Student: Which surface does this nanobody cover on IMP cyclohydrolase from Methanocella arvoryzae?

The target: MYVGRFVTIGKTNGRLWAGYRVSSRSFPNRYAVKLGDDKVAIMPKDVKDLEKSPYISYNCIRVLPSVAVVTNGSHTDAIVEKIEMGYPIRDALALSLLAMDYEKDSLDTPRIAAVVSRHVAYLGIVTKDGLNVSTFPMGDNECLMVATYEKTMFSRLTVDASSAEEVARKMYDLTFEKPVCAAGAYQVDDHFELGVYNGPQ

The starting binder: QLQLQESGPGLVKPSETLSLTCTVSGGSINDPEYVSGWIRQPPGKGLEWIGHINLLGWIFYEPSLENRVTISVDTSKNQFSLKLSSVTAADTAVYYCARVNLLKRKPHRGQGTLVTVSS

Co-folded model of the target and the binder:
């Protein structure tokens, strides 16, 4: 099953985490990289790919004290900016998805997003057909997901992780087609640690 | 302010190796947001891409130059370099080093240096 990009929010033994995976047919030559201690970006291996699409490089994860934001595009930054301005997280997510809309490429690619804070998950998606944002209290050993294709309804998975690097690796290893790279954020004390996984070797 | 400065010989004999260095100032060669590379402009022609390298060591070259070109990074000197072997008069050009911020999609280019291939 090809789901494209997907975002996850999970909770394992009381620790919150967020995950992201790039699956791609069109732009498989990308990688995840940590930028400082508060961001993960997706970037092309070949800079010439920037000329082919405005949608292939972006921050996929940003973290604040007690908050992790994960998306498949530059709306990560818009959501974080609204949270920093004091918007309720649900509203920051909904307004950012509405304003930026789905990607205007040949596939009308959905924008997906998830946020976790204080044991509440917020998931959102905007497509050419609609916009959905929902709030979910997180129970232990739960994982919530939304993807750009096939699994575009908010759904549950069984995934546990105990580090940011393990989140990233487990997102990459989920048995969906065309994995490219993955990223994770994992709660340690009062902050989130970041991890990446760019595939075997 | 990110600045790029080319250095190297302005005259190279046919069949020899053209060698240029780009010194990066106002920023680090290790900045993961950037890729580093080289372009050139032969007399009376447009800009031609030569190749680029990123922090993870992914290297991409223009296919017609691939067998003659090497781009490398010296992190201790905050520099990256170009070597082009077996040069001919067709390699006479103004050579520019360049860096591109991958998130902001913003290019930076040096002033350029003329390299003439002549006996």
């Amino acid at each position: 099953m090809y789901v494209g990009r997907f975002v996850t929010i999970g909770k394992t033994n009381g620790r919150l985490w967020a995950g992201y995976r790039v699956s791609s047919r069109s732009f498989p030559n990308r990688y995840a990289v940590k930028l400082g201690d508060d961001k993960v970006a997706i970037m092309p291996k070949d800079v010439k790919d920037l000329e082919k699409s405005p949608y292939i490089s972006y921050n996929c994860i940003r973290v604040l004290p007690s908050v992790a934001v994960v998306t498949n595009g530059s709306h990560t930054d818009a959501i974080v900016e609204k949270i920093e301005m004091g918007y309720p997280i649900r509203d920051a997510l909904a307004l950012s998805l509405l304003a930026m809309d789905y990607e205007k490429d040949s596939l009308d690619t959905p924008r997906i997003a998830a946020v976790v804070s204080r044991h509440v998950a917020y998931l959102g998606i905007v497509t050419k057909d609609g916009l959905n944002v929902s709030t979910f209290p997180m129970g232990d050993n739960e994982c919530l997901m939304v993807a750009t294709y096939e699994k575009t309804m908010f759904s549950r998975l069984t995934v546990d992780a105990s580090s940011a690097e393990e989140v990233a690796r487990k997102m990459y290893d989920l048995t969906f087609e065309k994995p490219v790279c993955a990223a994770g954020a994992y709660q340690v004390d009062d902050h989130f640690e970041l991890g990446v996984y760019n595939g075997p070797q | 302010q990110l600045q790029l400065q080319e250095s190297g010989p302005g005259l190279v004999k046919p069949s020899e190796t053209l060698s240029l260095t780009c010194t990066v100032s106002g920023g680090s060669i290790n900045d993961p947001e950037y890729v580093s590379g080289w372009i050139r402009q032969p007399p009376g022609k447009g800009l031609e891409w030569i190749g680029h390298i990123n922090l993870l060591g992914w290297i991409f070259y223009e296919p017609s130059l691939e067998n003659r070109v090497t781009i490398s990074v010296d992190t201790s000197k905050n520099q990256f370099s170009l070597k082009l072997s077996s040069v001919t008069a067709a390699d006479t050009a103004v050579y520019y080093c360049a860096r591109v911020n991958l998130l902001k999609r913003k290019p930076h280019r040096g002033q350029g240096t003329l390299v003439t291939v002549s006996s």

Tutor: A patch of strands, loops and a short helix. The structures and binding effects, however believable, are computed rather than measured. Numbering runs sequentially along each chain, not by an antibody scheme.

Student: In CDR3, L102 touches target M43, V47 and L50, and its backbone hydrogen-bonds to S57. Would the L102F variant bind better or worse than the start?

Tutor: Neither; it is predicted to be about the same, so leucine stays. Phenylalanine keeps those contacts and adds target P44, suggesting that leucine already supplies enough nonpolar surface.

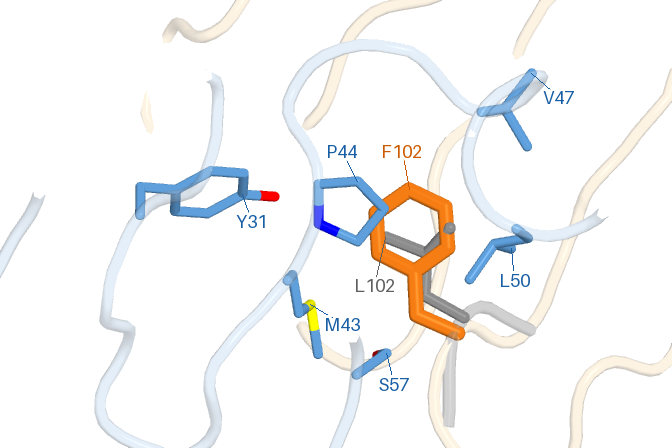
L102F near target M43, P44, V47 and L50, with the old side chain gray, the new orange and target residues blue. The close-ups each come from a single predicted structure, whose polar contacts are dashed; the text goes by what most predictions agree on, which may be fewer bonds.

Student: V35 in CDR1 touches target V47, and W58 in CDR2 lies against target K45. Tell me whether V35A with W58Y leaves binding better or worse.

Tutor: Slightly better in the prediction, making this the incumbent, our best so far. Alanine only grazes target V47, while tyrosine keeps K45 and reaches Y31. That aromatic contact may help, but neither mutation can be credited alone.

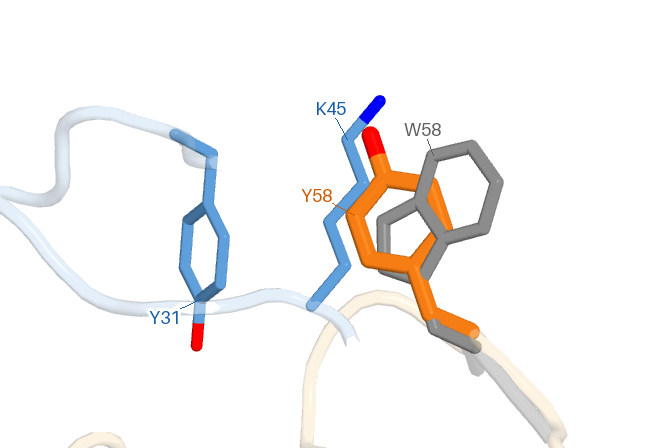
W58Y beside target Y31 and K45.

Student: CDR2's L56 rests on target Y31. Indicate whether L56A raises, lowers or preserves binding.

Tutor: It preserves predicted binding, and the incumbent stays. Alanine still reaches target Y31, so the longer side chain seems dispensable.

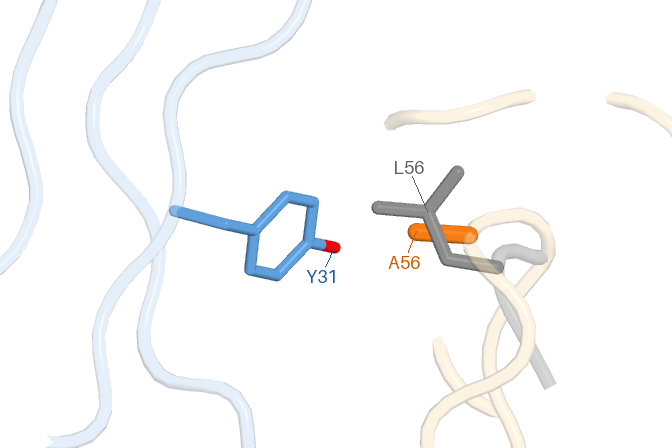
L56A beside target Y31.

Student: V100 in CDR3 meets target V47. What's the verdict on V100I?

Tutor: Neutral, with computed binding unchanged, so valine remains. Isoleucine touches the same helix residue, and its extra carbon apparently finds nothing new.

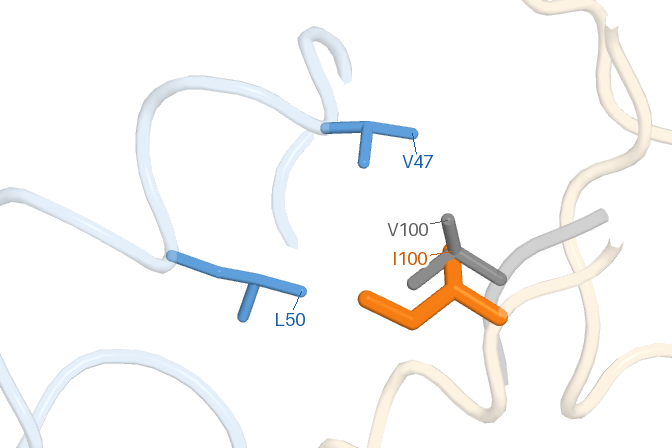
V100I near target V47 and L50.

Student: CDR2's F60 lies against target K45 and D46. Does F60N make the binder less effective?

Tutor: No, equally effective as modelled, and it isn't kept. Asparagine retains only target D46, while binder E62 forms a salt bridge with target K48, possibly offsetting the loss.

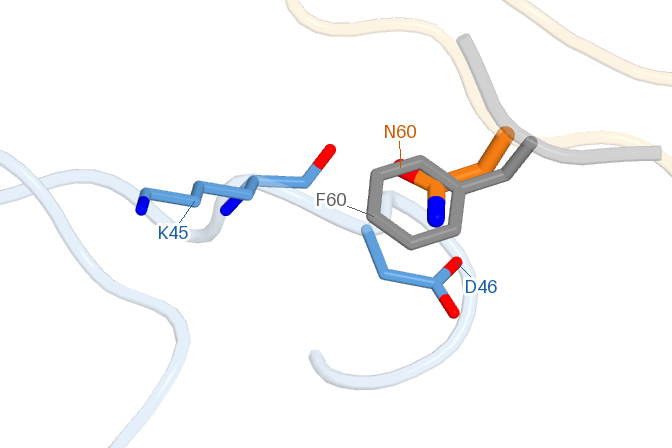
F60N beside target K45 and D46.

Student: P32 in CDR1 touches target L35. Would the P32L variant bind better or worse than the incumbent?

Tutor: Slightly better, by prediction, so it takes over. Leucine contacts target V33 instead, binder W49 gains target V47, and binder L102 gains target P44. A longer hydrophobic side chain may suit that strand, or losing proline may let the loop resettle.

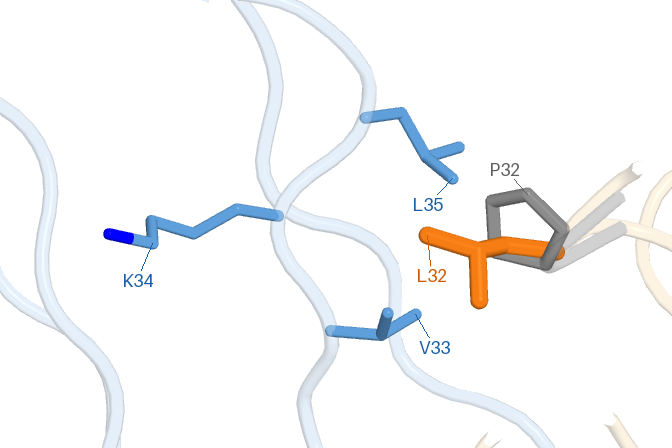
P32L near target V33, K34 and L35.

Student: Binder F60 now touches target D46 and K48. Tell me whether F60K leaves binding better or worse.

Tutor: Neither; predicted binding looks about equal, and the incumbent holds. Lysine touches target D46 without forming a salt bridge, so the opposite charge seems to buy little.

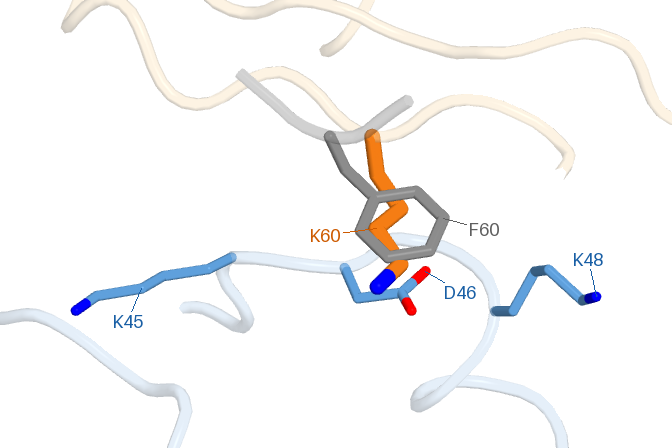
F60K near target K45, D46 and K48.

Student: Binder L56 now spans target Y31 and V33. Does L56A raise, lower or preserve binding in this setting?

Tutor: It is expected to preserve it, and isn't adopted. Alanine keeps target Y31 but loses V33, while binder L32 picks up target L35, perhaps compensating.

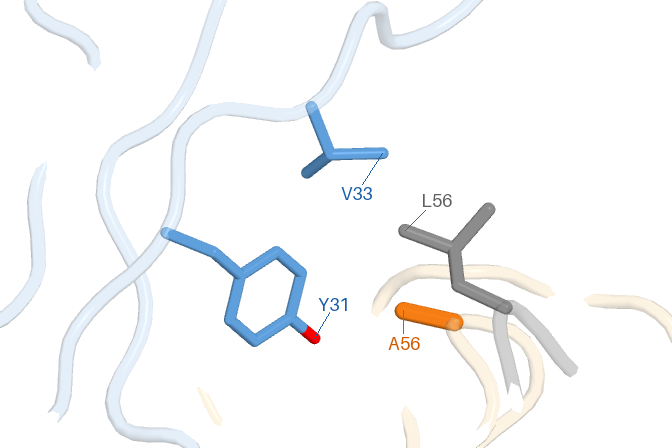
L56A beside target Y31 and V33.

Student: Binder V100 now only brushes target V47 and L50. What's the verdict on V100F?

Tutor: Unfavourable, with weaker predicted binding. The ring contacts target V47, but the binder's W49, L102 and R105 lose target K48, P44 and P54, respectively. Since isoleucine is tolerated, the ring is probably bulky enough to disturb its neighbours.

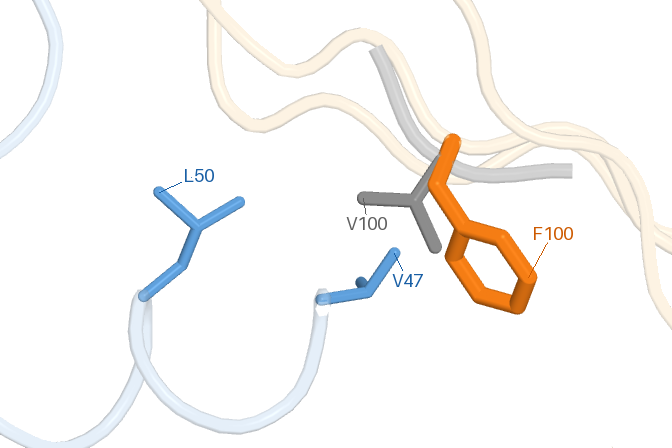
V100F near target V47 and L50.

Student: Binder L56 touches target Y31 and V33, and binder F60 touches target D46 and K48. Do L56A and F60K together make the binder less effective?

Tutor: No, equally effective in the model, so the incumbent stands. Alanine keeps target Y31 and lysine keeps target D46, as each does alone. Neither large hydrophobic side chain appears essential.

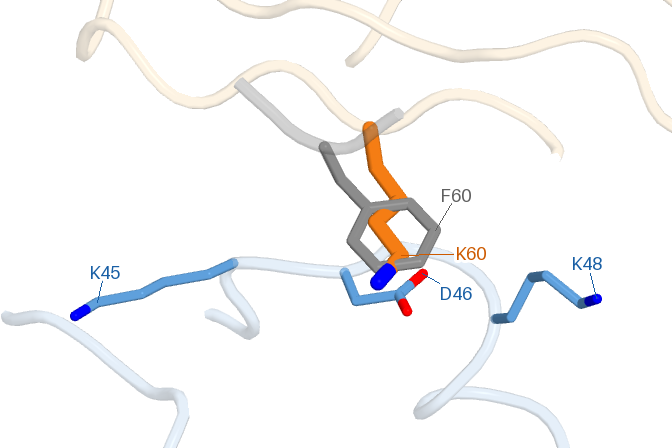
F60K near target K45, D46 and K48.

Student: I29 in CDR1 has no steady target contact, while N54 in CDR2 hydrogen-bonds to target Y31. Would I29V with N54S bind better or worse?

Tutor: Worse than the incumbent, the prediction says. Serine hardly reaches target Y31, and binder H52 loses its hydrogen bond to the target's V47 backbone. The lost bonds are a plausible cause, though I29V could also matter.

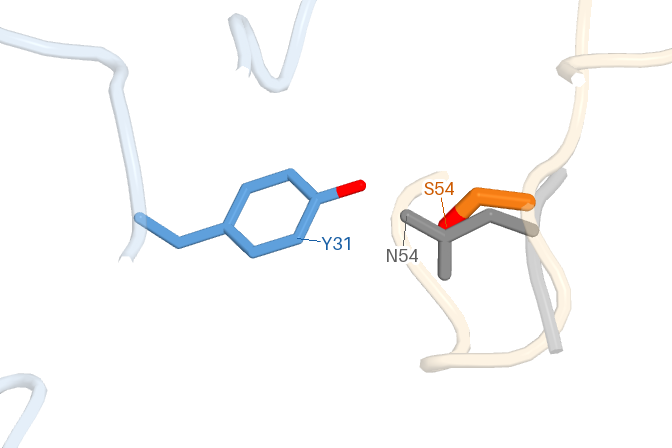
N54S beside target Y31.

Student: Starting again from binder N54 bonded to target Y31, indicate whether N54Y raises, lowers or preserves binding.

Tutor: It lowers predicted binding greatly. Tyrosine lies against target Y31 and K45 and hydrogen-bonds to the backbone of P44 and K45. Yet the original bond disappears, and framework residue W49 loses target V47 and K48. The ring may shift the binder, costing more than its new contacts repay.

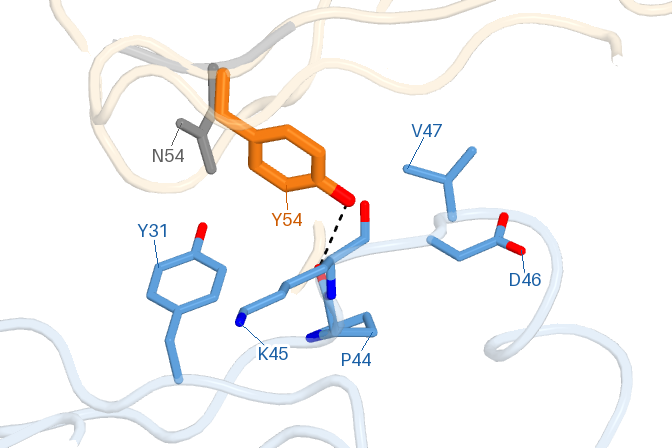
N54Y among target Y31, P44, K45, D46 and V47.

Student: CDR1's E33 touches target L35 and M43, and CDR3's L103 touches target A41 and Y58. What's the verdict on E33L with L103T?

Tutor: Very unfavourable, with far weaker predicted binding. The binder cannot be placed reliably, so contacts offer no explanation. Threonine may cover that hydrophobic patch poorly, but either mutation could be responsible.

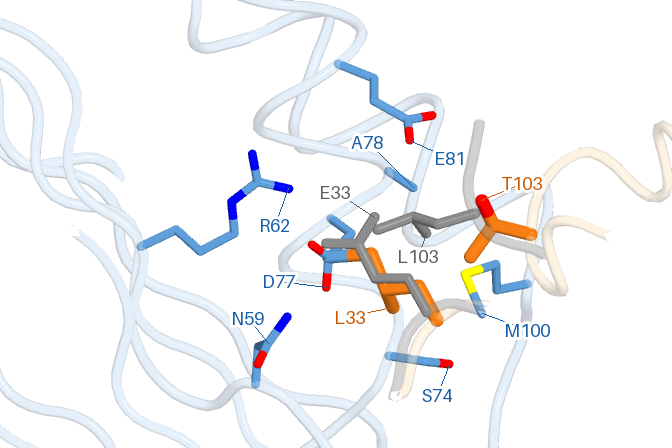
L103T and E33L, with the old binder laid onto the new pose, near target N59, R62, S74, D77 and E81.

Student: Binder F60 still rests against target D46 and K48. Does F60V make the binder less effective?

Tutor: No, it is predicted to be more effective, and becomes the incumbent. Valine touches just target D46, as asparagine and lysine do, so contacts don't explain the gain. Perhaps a compact nonpolar side chain fits better than a ring or a polar group.

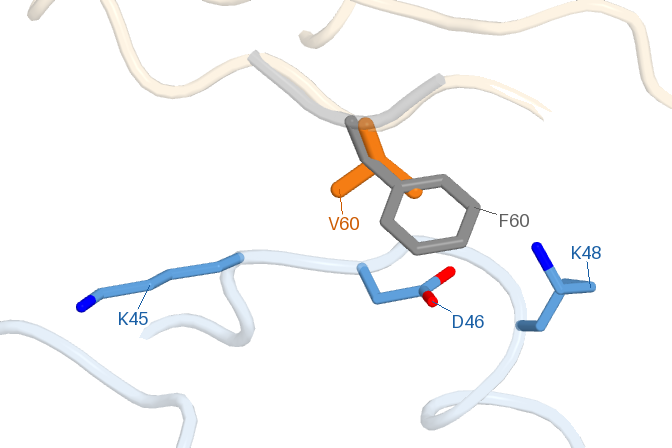
F60V near target K45, D46 and K48.

Student: Which design is best overall?

Tutor: The one carrying P32L, V35A, W58Y and F60V, predicted to bind far better than the start, with a confidently modelled interface.

Its sequence: QLQLQESGPGLVKPSETLSLTCTVSGGSINDLEYASGWIRQPPGKGLEWIGHINLLGYIVYEPSLENRVTISVDTSKNQFSLKLSSVTAADTAVYYCARVNLLKRKPHRGQGTLVTVSS

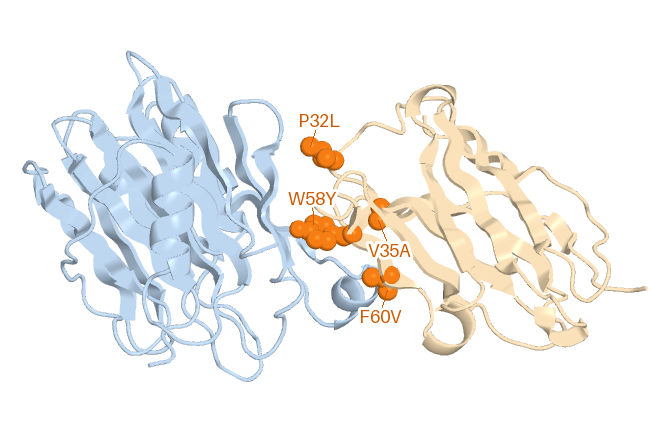
The final complex, with the target pale blue, the binder pale orange and the side chains that differ from the start as orange spheres.

Student: What does this target want from a binder?

Tutor: The predictions favor covering the target's strands with nonpolar surface: L32 on target V33, L102 on target M43, and L103 on target A41 and Y58, with binder E33 alongside. Binder W49, H52 and V100 surround target V47 on the helix. Hydrogen bonds run from binder N54 to target Y31, from binder H52 and R105 to the target's backbone, and from the backbone of binder L102 to target S57.

On the binder, they favor valine at 60 and, slightly, leucine at 32 and alanine at 35 paired with tyrosine at 58. Position 56 tolerates alanine, 100 isoleucine and 102 phenylalanine. They disfavor aromatic bulk at 54 or 100, and the pairs I29V with N54S and E33L with L103T. Fit appears to matter more here than simply adding contacts.